The target is a DUF5679 domain-containing protein from Pseudomonadota, possibly a single domain of it: MVMESLPTFTKPASQRWESIPADIRQRLLSNVWCGQCRHETTITNFSGTIKGGDLLLVGKCAECRSDVARVIEGS

The starting binder is an antibody Fv: VH: QVQLVQSGAEVKKPGSSVKVSCKASGGTISIIFSSWVRQAPGQGLEYLGWILPGYGLQKYNEKFKGRVTITADKSTSTAYMELSSLRSEDTAVYYCAREEYDYDSEEEFEYWGQGTMVTVSS VL: DVVMTQSPLSLPVTLGQPASISCRSSQSLDDDDGYYYLYWFQQRPGQSPRRLIYKIDNRDSGVPDRFSGSGSGTDFTLKISRVEAEDVGVYYCMQESFFLATFGQGTKLEIK

In silico complex, binder last:
């Protein structure tokens, strides 16, 4: 049995992500732009970090497995 | 250990463009940002922007109003900064920096290139 | 933009004595997560900048433990417990709690 790796976040990114309501988190994961597929997709195998006050998610397109990312702006 | 090597010094005329390269040697650990900073002679540091290579995400200092473009080629581990419509005020040393985070050790790393002097004169 | 103001701008120090550099931001750098993205850089004469401290008080790899950072809100400090000859250079604070990342104007440390 192969265990999938857990999502990896910096501590600040994890705290910011977990402060977002669960239903909103699911939408944020499922409407990520994939440049290869040229439509929205679900981001998988993602990591999180903070850059310039924004939460960045980086990972793979669920459909084509190309690199995709999402910016979640801070307020 | 990551080392950043930038392209050589350039002398440019006003109104032209310059493109500075920054090649990284060494492995990628996790998340990588490539950033650009400049320093005019005798002055402090000014941030230009960053790119997340391979993901099509970048942000720029609005002071430059579209004159700066930061790109990257993940396959060659090289980042580029292009500054167009050059003015004498753009004379500076241009630095690339690379920010990495190692999820296993939970350490943050930052590396700087040696700098590229760009001189704008008629 | 967040303005970062350093003092002093020129800091002559006797070898072996402590040094302290102040940095103030135009607005609080405390984000909603309780983290401060406040950094210190050293630029030795003729060299590229080098990050010394990240997120207030974390030393980068290879930075001697005589360097320490502190602060909160709008007021931040870099301390060198015992100045050595190789510490000569210009020191910059920088914030990245908000885009655009902005630097202080620099503090030139010299041996008197």
């Amino acid at each position: 049995m192969v265990m999938e790796s857990l999502p990896t976040f910096t501590k600040p990114a994890s705290q910011r992500w977990e402060s977002i309501p669960a239903d909103i988190r699911q939408r944020l994961l499922s409407n990520v732009w994939c440049g290869q597929c040229r439509h929205e997709t679900t981001i998988t195998n993602f990591s999180g970090t903070i850059k310039g006050g924004d939460l960045l998610l980086v990972g793979k397109c669920a459909e084509c497995r190309s690199d995709v990312a999402r910016v979640i702006e801070g307020s | 250990q990551v080392q950043l090597v930038q392209s050589g010094a350039e002398v440019k005329k006003p109104g032209s463009s310059v493109k500075v390269s920054c090649k990284a040697s060494g492995g990628t650990i996790s998340i990588i940002f490539s950033s650009w900073v400049r320093q005019a002679p005798g002055q402090g540091l000014e941030y230009l922007g960053w790119i997340l290579p391979g993901y099509g995400l970048q942000k720029y200092n609005e002071k430059f109003k579209g004159r700066v473009t930061i790109t990257a080629d993940k396959s060659t581990s090289t980042a580029y900064m292009e500054l167009s419509s050059l003015r004498s005020e753009d004379t500076a040393v241009y630095y690339c920096a690379r920010e990495e985070y190692d999820y296993d050790s939970e350490e943050e790393f930052e590396y700087w290139g040696q700098g590229t002097m760009v001189t704008v004169s008629s | 933009d967040v303005v970062m103001t350093q003092s002093p701008l020129s800091l002559p120090v006797t070898l072996g004595q402590p040094a302290s550099i102040s940095c103030r931001s135009s607005q609080s750098l405390d984000d909603d997560d309780g983290y401060y993205y406040l950094y210190w850089f050293q630029q030795r004469p003729g060299q590229s900048p080098r990050r010394l401290i990240y997120k207030i008080d974390n030393r980068d790899s290879g930075v001697p433990d005589r360097f320490s950072g502190s602060g909160s809100g709008t007021d931040f400090t870099l301390k060198i417990s015992r100045v050595e000859a190789e510490d000569v250079g210009v020191y910059y604070c920088m914030q990245e709690s908000f885009f655009l990342a902005t630097f202080g104007q620099g503090t030139k440390l010299e041996i008197k």

Binder residues carry H: or L: for the heavy or light chain, target residues have no prefix, and numbering is sequential along each chain. All structures here are predicted, and the binding outcomes are computed from them rather than measured.

The site centres on the target's strands and the turn at Gly52 and Gly53. Lys51 lies against H:Phe33 and H:Trp50 and pairs with H:Glu99 and L:Glu96. CDR-H2 covers the strand surface around Val58 and Ala69, CDR-H3 reaches Thr8 through Lys11, and CDR-L1 meets Ile50 and the helix bearing Pro12, Gln15 and Arg16.

## Mutant 1: H:F33E and L:Y37L

Together, H:F33E and L:Y37L are predicted to destabilize the complex severely. In the starting design, H:Phe33 rests against Thr49, Lys51 and Leu56, and L:Tyr37 against Ile50. The mutant cannot be placed reliably on the target, so its contacts are unknown. Losing both aromatic surfaces is a plausible cause.

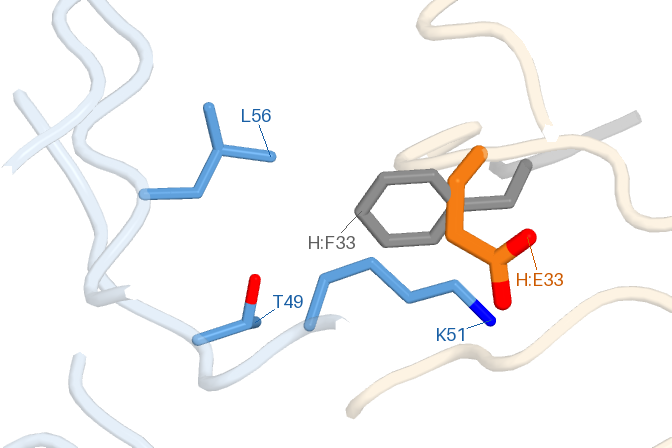
H:F33E beside Thr49, Lys51 and Leu56, with the old side chain gray, the new one orange and target residues blue. Each close-up shows one of several predicted models, with close polar atoms joined by dashes; only those that persist from model to model count as bonds in the text.

## Mutant 2: H:F33I and H:Y55F

With H:F33I and H:Y55F, computed binding goes down. H:Ile33 keeps Lys51 but loses Thr49 and Leu56, whereas H:Phe55 covers Val58, Asp67, Val68 and Ala69 as the tyrosine did. New hydrogen bonds elsewhere do not compensate. The shorter reach of H:Ile33 is the likelier problem, though neither substitution is tested alone.

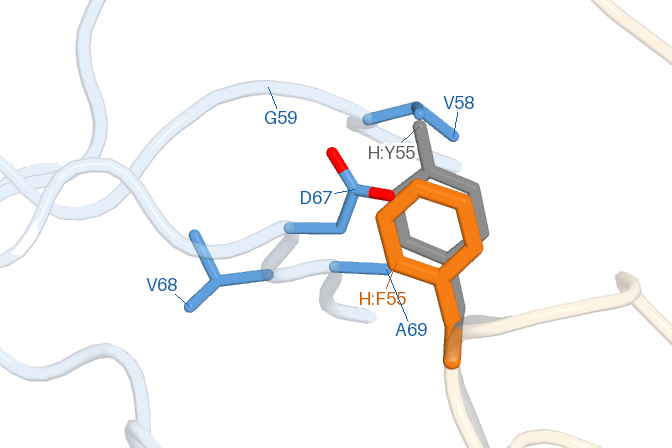
H:Y55F with target Val58, Asp67, Val68 and Ala69.

## Mutant 3: L:Y37I

L:Y37I is expected to reduce affinity. Where the tyrosine lay against Ile50, isoleucine only grazes it. L:Tyr35 picks up contact with Ile50, and the backbone hydrogen bond from L:Asp33 to Gln15 disappears. Hydrophobicity alone seems insufficient here without the reach of the ring.

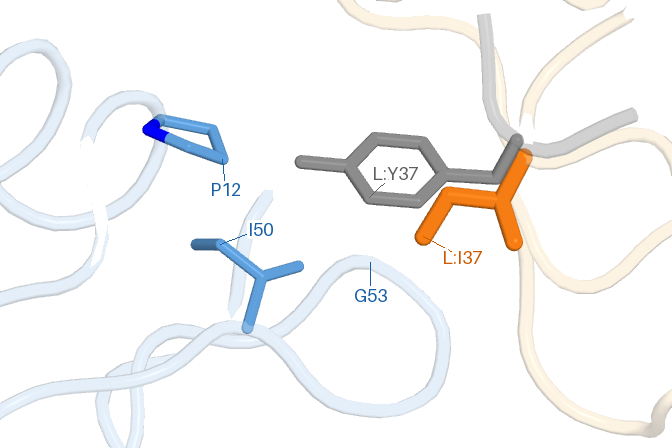
L:Y37I with target Pro12, Ile50 and Gly53.

## Mutant 4: H:K59M

H:K59M is predicted to be very harmful. This CDR-H2 lysine forms a salt bridge with Asp54, while methionine, similar in length but uncharged, finds no lasting partner. L:Glu96 gains a backbone hydrogen bond with Gly53, and L:Asp33 loses its bond to Gln15. Removing the positive charge beside Asp54 probably accounts for the drop.

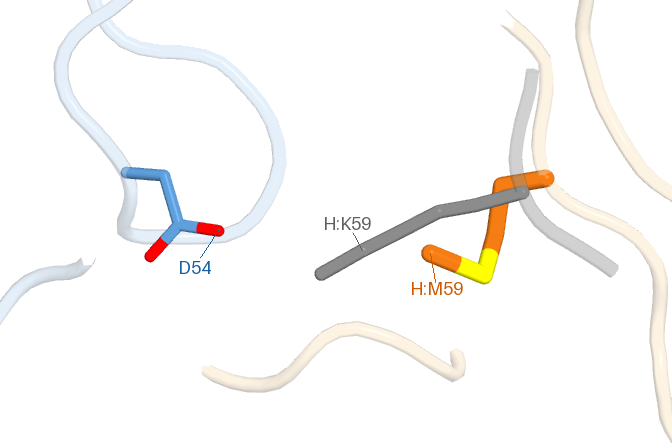
H:K59M with target Asp54.

## Mutant 5: H:Y55T and L:D31L

The pair H:Y55T and L:D31L is expected to enhance affinity, and this mutant replaces the starting design as the current lead. H:Thr55 still sits on Asp67, Val68 and Ala69, while H:Leu52 takes over Val58, so a compact side chain appears sufficient. L:Leu31 gives up the aspartate's salt bridge with Arg16 and merely brushes Arg16 and Gly53. That is no obvious advantage, but the gain cannot be assigned to either substitution.

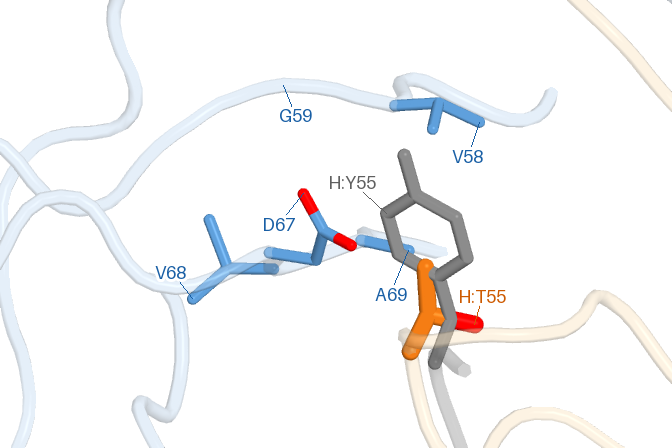
H:Y55T with target Val58, Asp67, Val68 and Ala69.

## Mutant 6: H:G54I and L:D30L

On adding H:G54I and L:D30L, computed binding goes up, and both join the current lead. H:Gly54 hardly reached Asp67, whereas isoleucine settles against it, plausibly burying more surface. Neither L:Asp30 nor its replacement holds a target contact, so any contribution there is presumably indirect. The gain comes despite losing the L:Asp33 hydrogen bond to Gln15, which suggests that bond is dispensable.

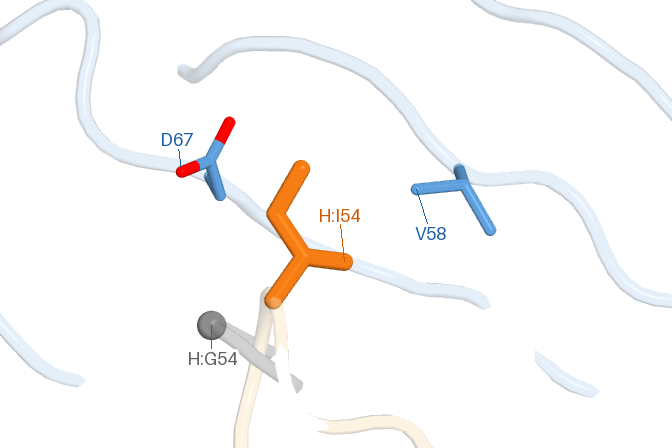
H:G54I with target Val58 and Asp67.

## Mutant 7: H:I32Y

H:I32Y is predicted to stabilize the complex and is carried forward. Neither side chain engages the target steadily, and a salt bridge between H:Lys74 and Asp67 is lost, so the contacts do not explain the gain. Tyrosine might support CDR-H1 between the contact residues H:Ile31 and H:Phe33, but that is conjecture.

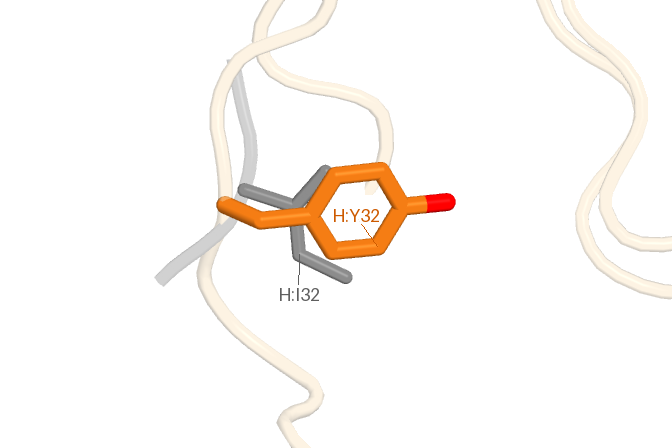
H:I32Y, with no target residue near enough to be drawn.

## Mutant 8: H:T55I and H:Y101E

Combining H:T55I with H:Y101E is expected to reduce affinity. H:Ile55 retains Asp67, Val68 and Ala69. In CDR-H3, H:Glu101 keeps the tyrosine's contact with Thr10 and adds a hydrogen bond to Thr49. These contacts offer no clear reason for the loss, although partly burying a carboxylate can cost more than a hydrogen bond repays.

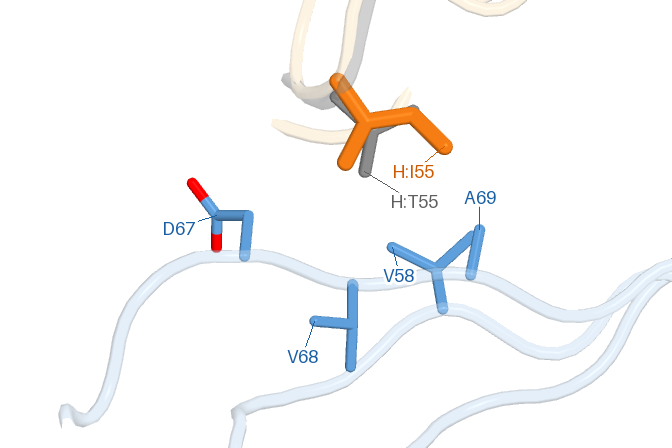
H:T55I with target Val58, Asp67, Val68 and Ala69.

## Mutant 9: H:P53L

H:P53L is predicted to be harmful. Neither proline nor leucine makes a persistent target contact, and the mutant even gains H:Leu52 packing against Val58 and the H:Lys74 bridge to Asp67. The explanation may lie within CDR-H2, where proline's restricted backbone could help hold the loop's shape.

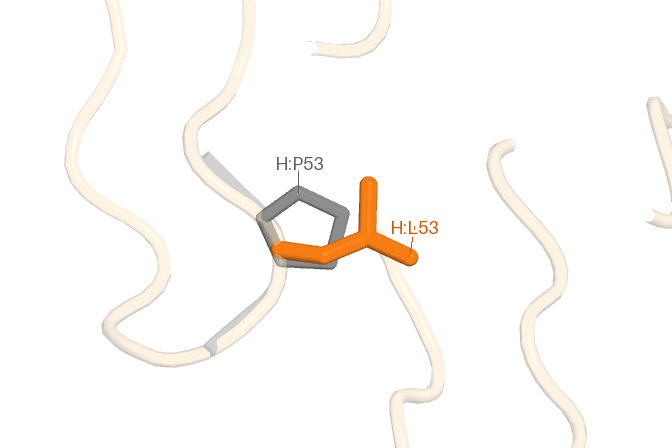
H:P53L, with no target residue close enough to show.

## Mutant 10: H:Y103T and L:S97T

With H:Y103T and L:S97T, computed binding goes down sharply. H:Tyr103 lies against Thr8, Phe9 and Ser47 and hydrogen-bonds to the Gly48 backbone, but threonine only skims Thr8. Elsewhere, H:Ile31 loses Val58 and L:Asp33 loses its bridge to Arg16. Since L:Thr97 preserves the serine's backbone bond with Gly53, suspicion falls mainly on the missing tyrosine.

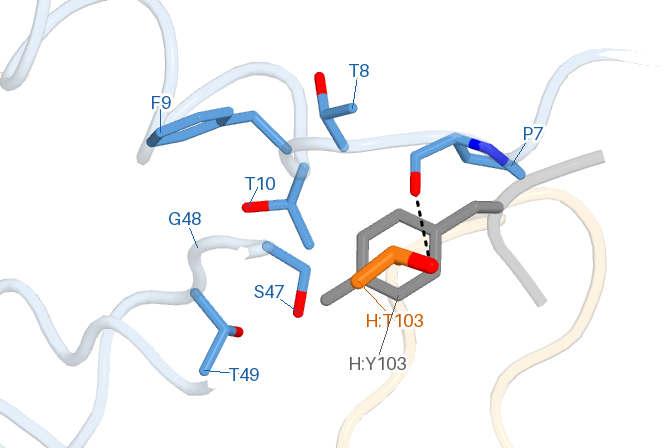
H:Y103T with target Thr8, Phe9, Ser47 and Gly48.

## Mutant 11: H:F33W and H:T55G

H:F33W plus H:T55G is predicted to destabilize the complex greatly. Tryptophan keeps the phenylalanine's partners, Thr49, Lys51 and Leu56, while glycine leaves Asp67, Val68 and Ala69 almost untouched. The H:Glu106 salt bridge with Lys11 also goes. Lost packing and added flexibility at H:Gly55 could be responsible, as could crowding by the larger ring.

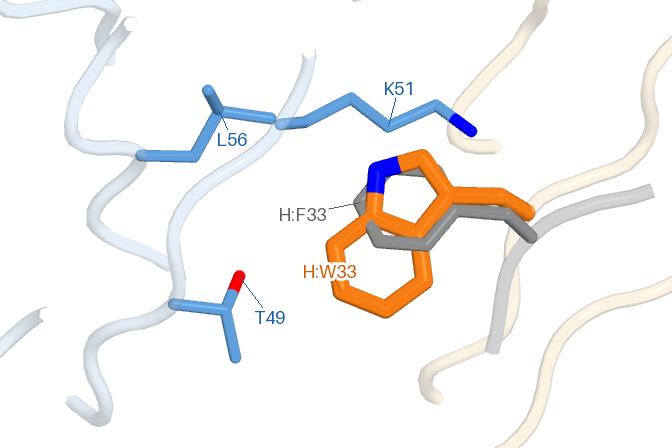
H:F33W with target Thr49, Lys51 and Leu56.

## Mutant 12: H:L52F and H:Y103V

Substitutions H:L52F and H:Y103V are expected to reduce affinity substantially. H:Phe52 sits more firmly on Leu56 and Val58 than leucine did. H:Val103, however, keeps only Thr8, giving up Phe9, Ser47 and the hydrogen bond to Gly48, and H:Glu106 parts from Lys11. As with threonine, a short branched residue seems unable to span this patch, though again a second substitution is present.

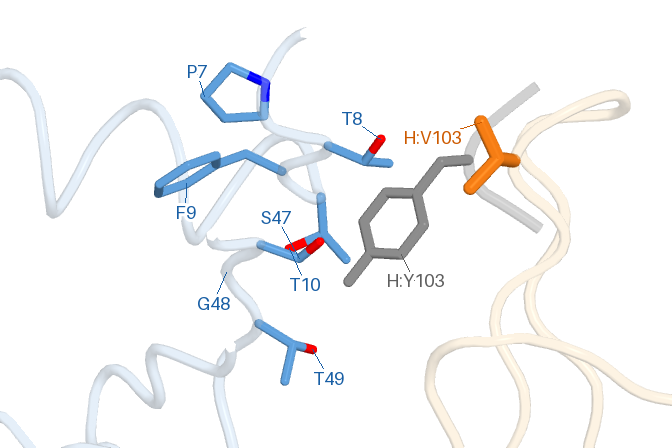
H:Y103V with target Thr8, Phe9, Ser47 and Gly48.

## Mutant 13: H:Y101V

H:Y101V is predicted to be harmless but offers no clear gain, so the current lead stays. Tyrosine's packing against Thr10 gives way to glancing contact with Thr10 and Thr49, and H:Tyr103 picks up Thr10, perhaps compensating. The H:Glu106 bridge to Lys11 is lost here too, so its absence alone is unlikely to explain the preceding large drops.

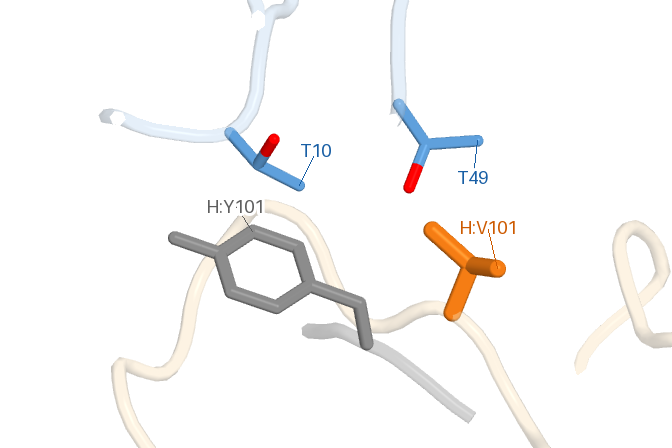
H:Y101V with target Thr10 and Thr49.

## Mutant 14: H:L57P and L:Y37D

When H:L57P accompanies L:Y37D, computed binding falls steeply. H:Leu57 lightly touched Leu56, Ala69 and Val71; proline brushes only Ala69 and may distort the backbone. L:Asp37 scarcely reaches Ile50 and puts a charge where a ring covered that hydrophobic residue. Either substitution could be costly.

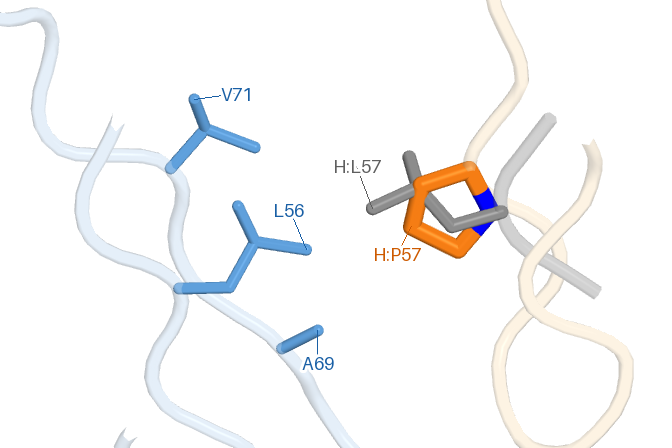
H:L57P with target Leu56, Ala69 and Val71.

## Mutant 15: L:F99N

L:F99N leaves computed binding about the same and is not kept. This CDR-L3 position bonds to Gly52 backbone to backbone, which asparagine does just as phenylalanine did. The H:Lys59 bridge to Asp54 disappears while other contacts form, including H:Leu57 with Val71. Losing that bridge therefore seems more tolerable than removing the lysine's charge altogether.

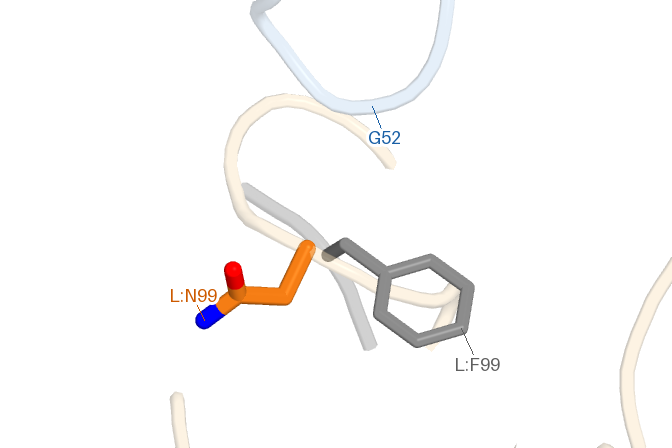
L:F99N with target Gly52.

## Mutant 16: H:I31Y

H:I31Y is expected to reduce affinity markedly. The CDR-H1 isoleucine fits against Val58, whereas tyrosine makes only marginal contact with it. H:Leu57 gains Leu56, and H:Glu106 loses Lys11. The long, flat ring is probably the wrong shape for a spot that suits a compact aliphatic side chain.

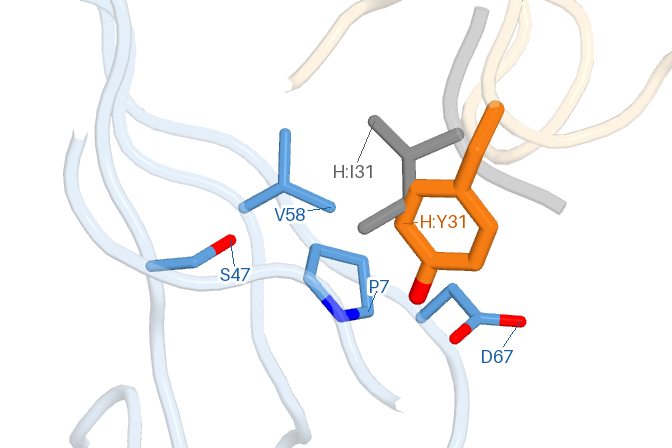
H:I31Y with target Pro7, Ser47, Val58 and Asp67.

## Mutant 17: H:F33D and L:E96D

H:F33D with L:E96D is predicted to be strongly harmful. H:Asp33 stays against Lys51 and forms a salt bridge with it, but abandons Thr49 and Leu56. The shorter L:Asp96 loses the glutamate's packing and bridge to Lys51, bonding instead to the backbones of Gly52 and Gly53. Lys51 thus trades one acidic partner for another while losing aromatic cover, apparently a poor exchange.

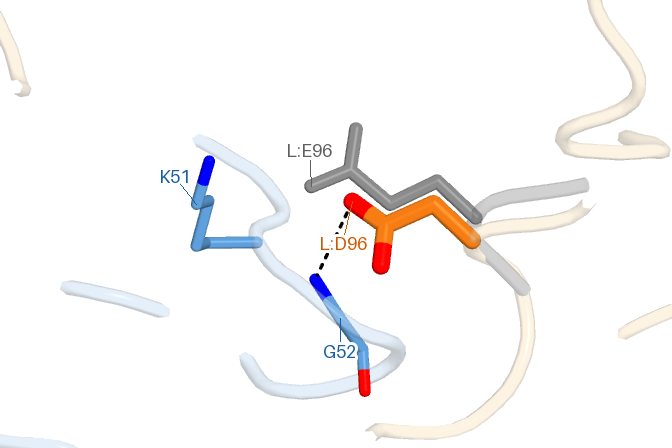
L:E96D with target Lys51 and Gly52.

## What this target wants

The best design overall is mutant 7, which carries H:I32Y, H:G54I, H:Y55T, L:D30L and L:D31L: VH: QVQLVQSGAEVKKPGSSVKVSCKASGGTISIYFSSWVRQAPGQGLEYLGWILPITGLQKYNEKFKGRVTITADKSTSTAYMELSSLRSEDTAVYYCAREEYDYDSEEEFEYWGQGTMVTVSS VL: DVVMTQSPLSLPVTLGQPASISCRSSQSLLLDDGYYYLYWFQQRPGQSPRRLIYKIDNRDSGVPDRFSGSGSGTDFTLKISRVEAEDVGVYYCMQESFFLATFGQGTKLEIK

Its interface is modelled with confidence, and its computed binding is far better than that of the starting design.

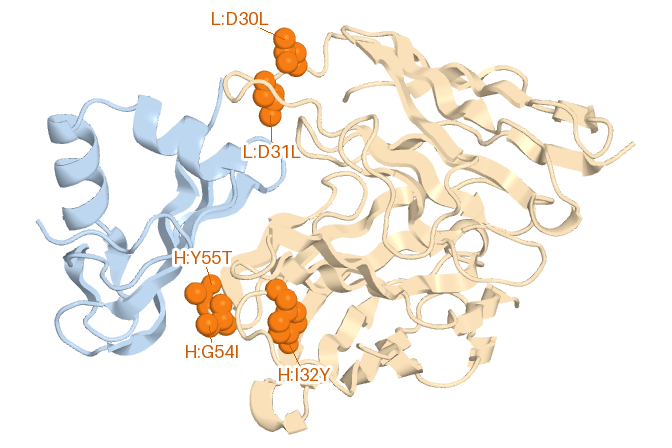
The whole final complex, with the target pale blue, the binder pale orange and side chains that differ from the start as orange spheres.

The predictions favor surrounding Lys51 with both rings and acids: H:Phe33 and H:Trp50 for packing, H:Glu99 and L:Glu96 for its charge. They also favor tyrosine at H:103 to span Thr8, Phe9, Ser47 and Gly48, tyrosine at L:37 to reach Ile50, a compact hydrophobe at H:31 against Val58, and lysine at H:59 near Asp54. The evidence for H:Phe33 and H:Tyr103 is consistent but comes entirely from double mutants, and H:Trp50 and H:Glu99 are never varied.

Along Asp67 to Ala69, the preferred combination is isoleucine at H:54 and threonine at H:55, with H:Pro53 and H:Tyr32 apparently helping indirectly. CDR-L3 holds the Gly52 and Gly53 turn through its backbone, and L:99 tolerates asparagine, much as H:101 tolerates valine.

The predictions disfavor replacing the rings at H:33, H:103 or L:37 with short or acidic side chains, neutralizing H:Lys59, putting a bulky ring at H:31, and exchanging H:Pro53 for leucine.